Q: What is the starting design, and how does it sit on its target, ribosomal-protein-S18p-alanine acetyltransferase from Bacillaceae?

Target: MIEQEEKEEKYTFRFMTPEDIEDVVRVERDAFRVPWDPSVFMQELTLNQFAHYIVYEESGTIFGYCGMWVVMEEAQITNVGIHSSHRGQGHGERLMRYVLAFLRHLGVVKVSLEVRVSNEVAQRLYKKVGFLKGGIRKNYYADNQEDALVMWVELDDE

Starting antibody Fv: VH: QVQLVQSGAEVRKPGASTKVSCKASGYIFGISYPHWVRQAPGQGLEWMGIINMLGSDTTYAQKLQGRVTMTRDTSTSTVYMELSSLRSEDTAVYYCARQPLPSRGAQPNSFYWGQGTLVTVSS VL: QSVLTQPSSVSGTPGQRVTISCSGSSSLIRYSGINWYQQLPGTAPKLLIYGDNGRPSGVPDRFSGSKSGTSASLAISGLQSEDEADYYCAAIDISVPELVFGGGTKLTVL

Predicted starting complex, target first:
Amino acid sequence: MIEQEEKEEKYTFRFMTPEDIEDVVRVERDAFRVPWDPSVFMQELTLNQFAHYIVYEESGTIFGYCGMWVVMEEAQITNVGIHSSHRGQGHGERLMRYVLAFLRHLGVVKVSLEVRVSNEVAQRLYKKVGFLKGGIRKNYYADNQEDALVMWVELDDE
Amino acid sequence: QVQLVQSGAEVRKPGASTKVSCKASGYIFGISYPHWVRQAPGQGLEWMGIINMLGSDTTYAQKLQGRVTMTRDTSTSTVYMELSSLRSEDTAVYYCARQPLPSRGAQPNSFYWGQGTLVTVSS
Amino acid sequence: QSVLTQPSSVSGTPGQRVTISCSGSSSLIRYSGINWYQQLPGTAPKLLIYGDNGRPSGVPDRFSGSKSGTSASLAISGLQSEDEADYYCAAIDISVPELVFGGGTKLTVL
């Protein structure tokens, strides 16, 4: 079941714009030890026609986002961030279910992502929304040489 | 280790076309964004365009729209830049450059550059 | 027309701190992350600073970047003779869109 509505009361989803990047980077620096810089977001928003970036707002204040690439019927999640002030409140699940519904609407049939093998919280979230464990990418994370777990989900139109 | 090797220097007449190649080795070529950048003698860098690695889509510098075509051959890990209707002001060193794909793996932001290809347009 | 403006040249002596400015329209500077490239004589450019103030692995911490309003700056402290090079800022102009290089600054170490 997709989240009931994107326009529900004070929480909204919308496409990221260049004007959002300062607020997105504030969340990025809170959420990650090795944050993306503004030029990465800008390039994805302006020069990459396969990229889709969605922001998650509370009363106009950005606290989360998800980035993805869509090529034909496949998608890869490139970035998922939630500000620490909004974690543990079910927002990760709502964001992911919205993204998967958006991708299904685009005709995507398979979605993949990478997650730290140590990040059991994120792995449980992804499993809850339908992702299955796949392969391991050895030494994927440069900061501590941690392996990444590749996870994937097939989307059906039923 | 990524290495970008470009085709050799060329001399062309005004009105002709040139097609410069750039072959990548070391890493899977499809995991980066190729750019083309040129530099006329004694001048600064000029961005020409970027190739989307997942398709034939490209974004070209507005000044070059209609004269430049960038293509990719994934089977040979080679990208091409073709510039038509050459003029003397197109004389330049043409660089290909690789920009890493964004990922949560915290890859350092780098542009790996080819050695450059001199294209001389002379009457 | 998308333009990033840099001084044509700057100079300094070994050990000094020098700065190179980069200015442009709001569509170039305010929203885009500014990258800086170093080009040593006879070589291809090299990324020096990314996203306004990030340093790639292997770039000494005496190189730093900053941005304020519609202006960005590269600072080089403890100037060394091997820093003699051309320096370019670059940004994406969101109004087109396209990537734009500044005109370049020749740094001379006296």

A: All structures and effects described here are computed estimates, not measurements. H: and L: mark the antibody's heavy and light chains, target residues have no prefix, and numbering is sequential along each chain.

CDR-H3 lies against W36 and W69 and extends H:R104 to a salt bridge with E28. CDR-H2 rests on the loop around F50, while CDR-L3 covers the helix bearing M42, Q43 and L47.

Q: What does L:G33->T do to complex formation?

A: Complex formation is predicted to be disfavoured. This CDR-L1 glycine only grazes P38 and S39, whereas threonine packs and hydrogen-bonds against D37. However, heavy-chain packing on Q49, F50 and N79 is lost, suggesting that the added bulk shifts the antibody.

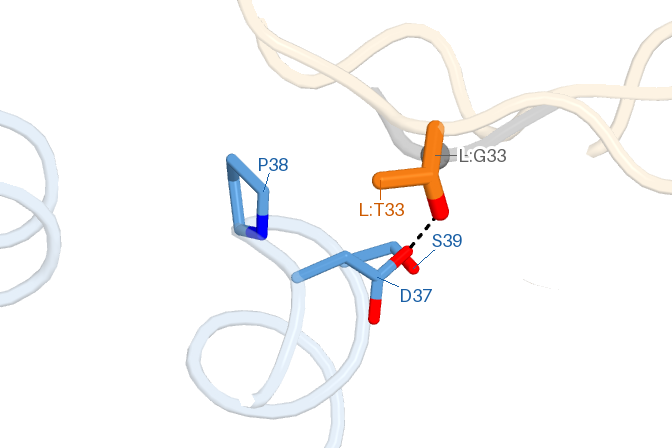
L:G33->T near D37, P38 and S39, with the old binder laid onto the new pose, the old side chain gray, the new one orange and target residues blue. Throughout, dashed lines are the polar contacts of just the one model drawn; the discussion ignores those that don't recur across predictions.

Q: Give me a call on H:G105->Y: keep, cut or indifferent?

A: Cut; predicted binding worsens sharply. The CDR-H3 glycine forms a backbone-to-backbone hydrogen bond with A142, and with tyrosine the antibody cannot be placed reliably. So close an approach may leave no room for a ring.

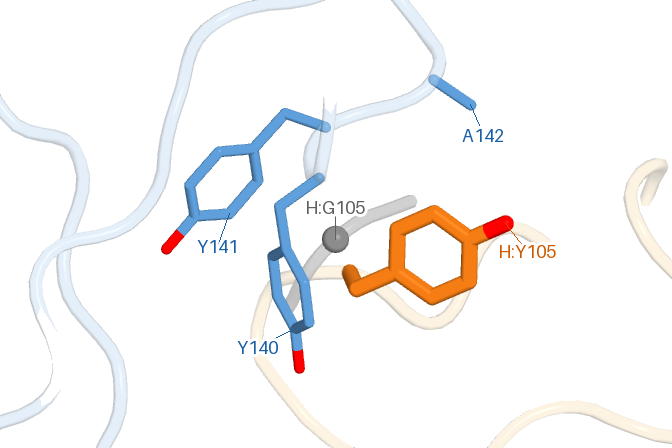
H:G105->Y beside Y140, Y141 and A142.

Q: Can I order H:Q99->D without worrying about losing binding?

A: No, a steep drop is expected. This CDR-H3 glutamine hydrogen-bonds to Q43, and the mutant has no convincing binding mode. Aspartate is shorter and lacks the amide donor, so it may miss Q43 while burying a charge.

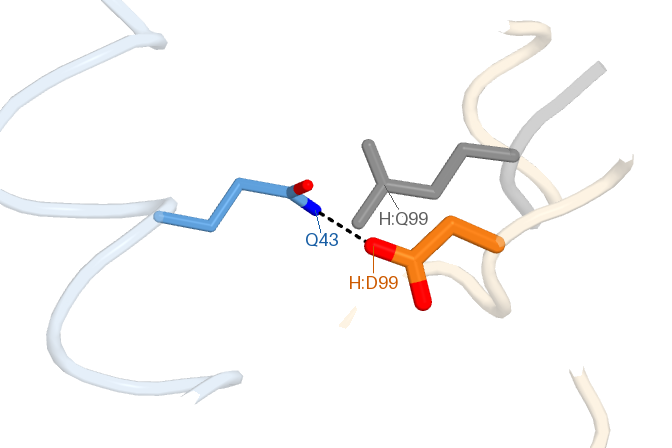
H:Q99->D with target Q43.

Q: What follows from H:N109->D for target engagement?

A: Engagement is predicted to be much weaker. The asparagine, also in CDR-H3, just brushes D37. Aspartate leaves the pose uncertain, plausibly because the two negative charges repel.

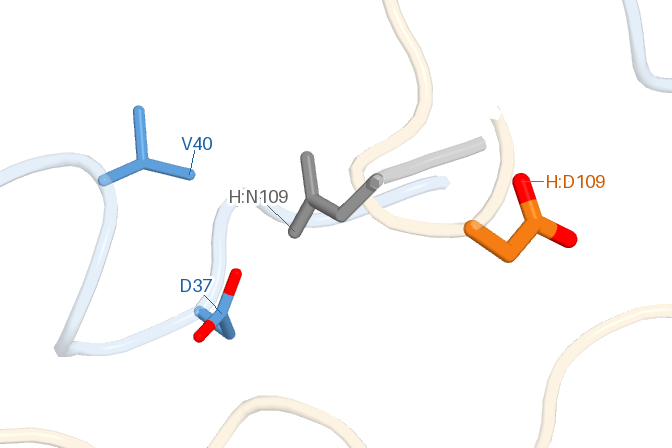
H:N109->D near D37 and V40.

Q: How does L:G51->S affect complex formation?

A: It is predicted to be strongly disfavoured. The backbone of this CDR-L2 glycine hydrogen-bonds to D37, and no dependable pose emerges with serine. Even a small side chain may crowd that contact.

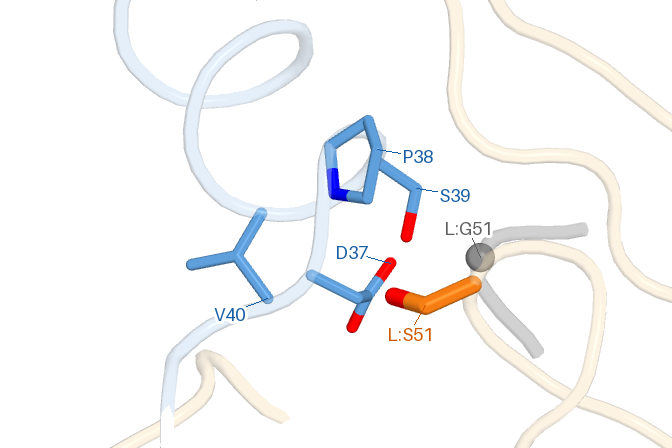
L:G51->S laid onto the earlier design's pose, beside D37, P38, S39 and V40.

Q: Keep, cut or indifferent on H:N52->D?

A: Indifferent; modelled binding is about flat. At this CDR-H2 position both residues pack on F50, which their similar shapes would explain. The parent sequence stays as it is.

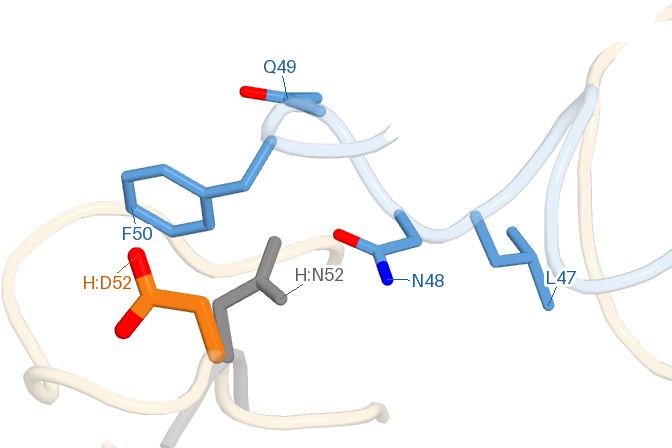
H:N52->D with L47, N48, Q49 and F50.

Q: Can I order H:P102->V without risking binding?

A: No, binding is predicted to fall a long way. The proline nestles among W36, V40, E44 and W69, and the valine design cannot be positioned with confidence. Valine is also hydrophobic, so the ring's shape and its restraint on CDR-H3 probably matter.

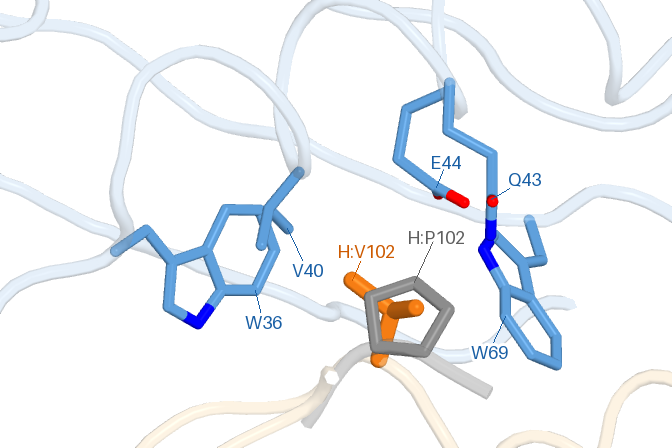
H:P102->V among W36, V40, Q43, E44 and W69.

Q: What is the consequence of L:Y50->S for engagement?

A: Stronger engagement is predicted, and this design becomes the parent sequence. The framework tyrosine packs on D37, while serine hydrogen-bonds to it, and H:P108 gains packing on V40. A small hydroxyl side chain seems to suit the carboxylate and may let CDR-H3 settle closer.

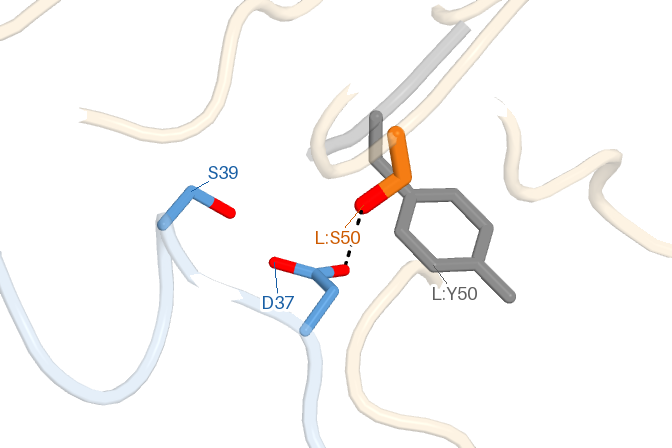
L:Y50->S beside D37 and S39.

Q: On this parent sequence, what does H:N52->D do to complex formation?

A: Here it is predicted to be disfavoured. The asparagine now also hydrogen-bonds to N48, and aspartate retains only the F50 packing. H:S103 gains a bond to Y140, but H:R104 loses its packing on W36. The swap may cost more now because there is a hydrogen bond to lose.

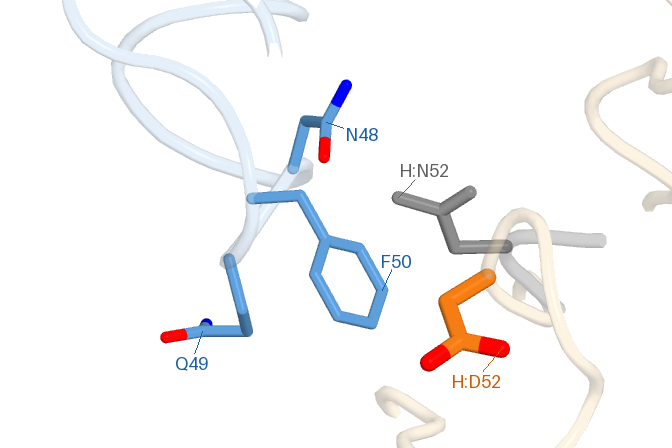
H:N52->D with N48, Q49 and F50.

Q: What is your call on H:G55->P?

A: Cut; computed binding worsens. The glycine skims F50, and proline makes no lasting contact. H:N52 trades its N48 and F50 contacts for a bond to the L47 backbone, and H:T59 comes off L47. Proline probably reshapes the CDR-H2 turn.

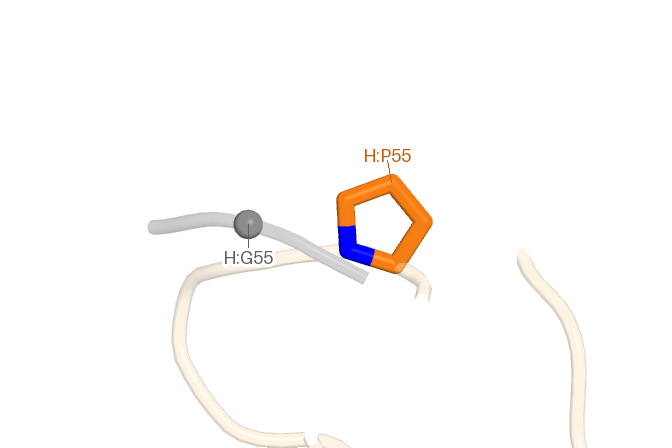
H:G55->P, with the old binder laid onto the new pose and no target residue near enough to draw.

Q: Is H:N109->R safe to order?

A: No, binding is predicted to drop. In this parent sequence the asparagine has no persistent target contact. Arginine forms a salt bridge with D37 but approaches the positively charged R29. Although H:H35 and H:L101 gain contacts, those of H:N52 with N48, H:T59 with L47 and H:P102 with E44 disappear. With aspartate also faring badly, a neutral residue seems best suited here.

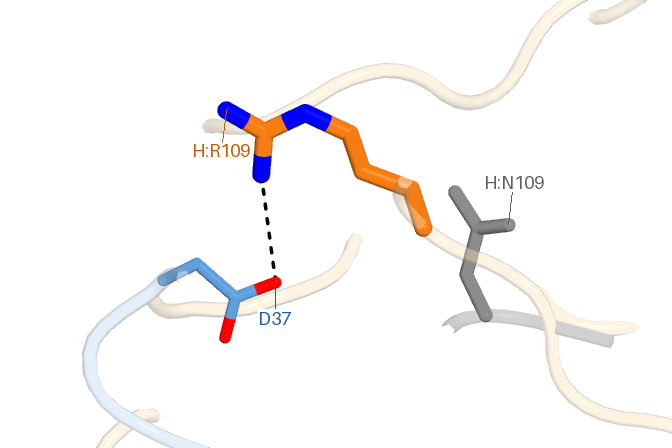
H:N109->R with target D37.

Q: What would L:P97->R mean for engagement?

A: Probably weaker engagement, by the prediction. The CDR-L3 proline packs on T46 and L47, while arginine offers a hydrogen bond to the T46 backbone instead. H:N52 also loses N48, and H:T59 loses L47. Compact nonpolar packing appears to serve this helix end better.

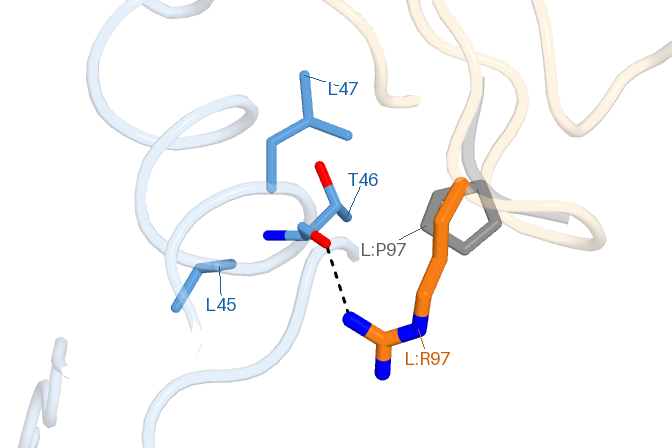
L:P97->R beside L45, T46 and L47.

Q: Predict the effect of L:I94->D on complex formation.

A: Complex formation is predicted to be favoured, so the mutation joins the parent sequence. The CDR-L3 isoleucine packs on P18, M42 and T46, and aspartate keeps P18 and M42. Elsewhere, L:N35 gains a hydrogen bond to S39. That may help, but the contacts do not clearly explain the improvement.

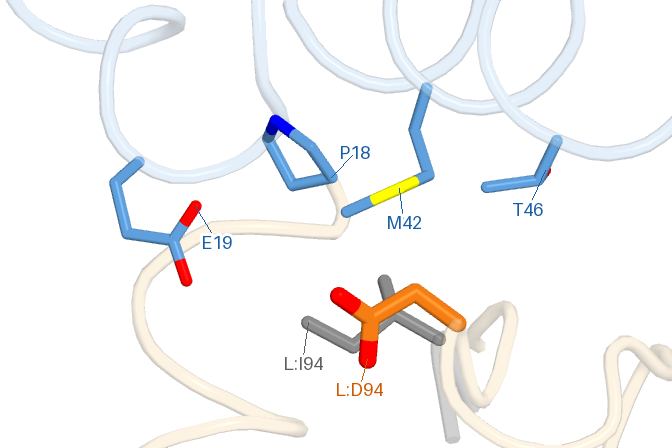
L:I94->D near P18, E19, M42 and T46.

Q: And L:L99->W: keep, cut or indifferent?

A: Keep; predicted binding improves. This CDR-L3 leucine has no sustained contact, whereas tryptophan reaches Q43 and hydrogen-bonds to it, presumably through its ring NH. H:Q107 also gains packing on V34. These gains apparently outweigh the lost contacts of L:S32 with M42, L:N35 with S39 and L:D94 with P18.

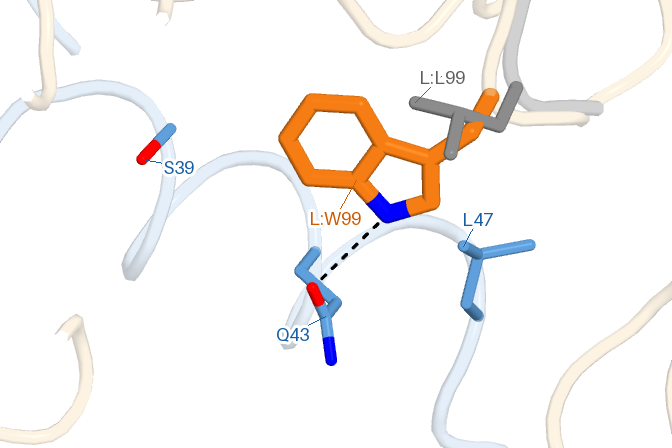
L:L99->W with S39, Q43 and L47.

Q: Which design comes out best overall?

A: The one carrying L:Y50->S + L:I94->D + L:L99->W. It is predicted to bind far better than the start, with a confidently modelled interface.

Final sequence: VH: QVQLVQSGAEVRKPGASTKVSCKASGYIFGISYPHWVRQAPGQGLEWMGIINMLGSDTTYAQKLQGRVTMTRDTSTSTVYMELSSLRSEDTAVYYCARQPLPSRGAQPNSFYWGQGTLVTVSS VL: QSVLTQPSSVSGTPGQRVTISCSGSSSLIRYSGINWYQQLPGTAPKLLISGDNGRPSGVPDRFSGSKSGTSASLAISGLQSEDEADYYCAAIDDSVPEWVFGGGTKLTVL

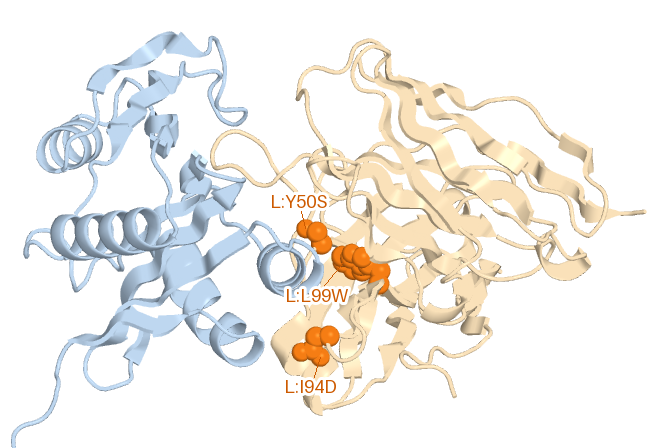
The final complex, with the target pale blue, the binder pale orange and side chains that differ from the start as orange spheres.

Q: What does this target want from a binder?

A: The predictions favour a CDR-H3 with proline at H:102 against W36 and W69, and glycine at H:105 against A142. H:R104 on E28 and H:Y33 on E44 and N48 also persist, though neither is tested by mutation.

Q43 suits neutral hydrogen-bonding partners with enough reach, namely H:Q99 and L:W99. Around D37, the preference is for small or neutral residues: L:S50, L:G51 and H:N109. L:P97 supplies compact packing on T46 and L47, and L:94 does better with aspartate than isoleucine.

The predictions argue against enlarging the glycines at L:33, L:51 and H:105, stiffening H:55 with proline, or putting a charge at H:99, H:109 or L:97. Asparagine is the safer choice at H:52. A new hydrogen bond or salt bridge tends not to pay when CDR-H2 loses its hold on L47 through F50.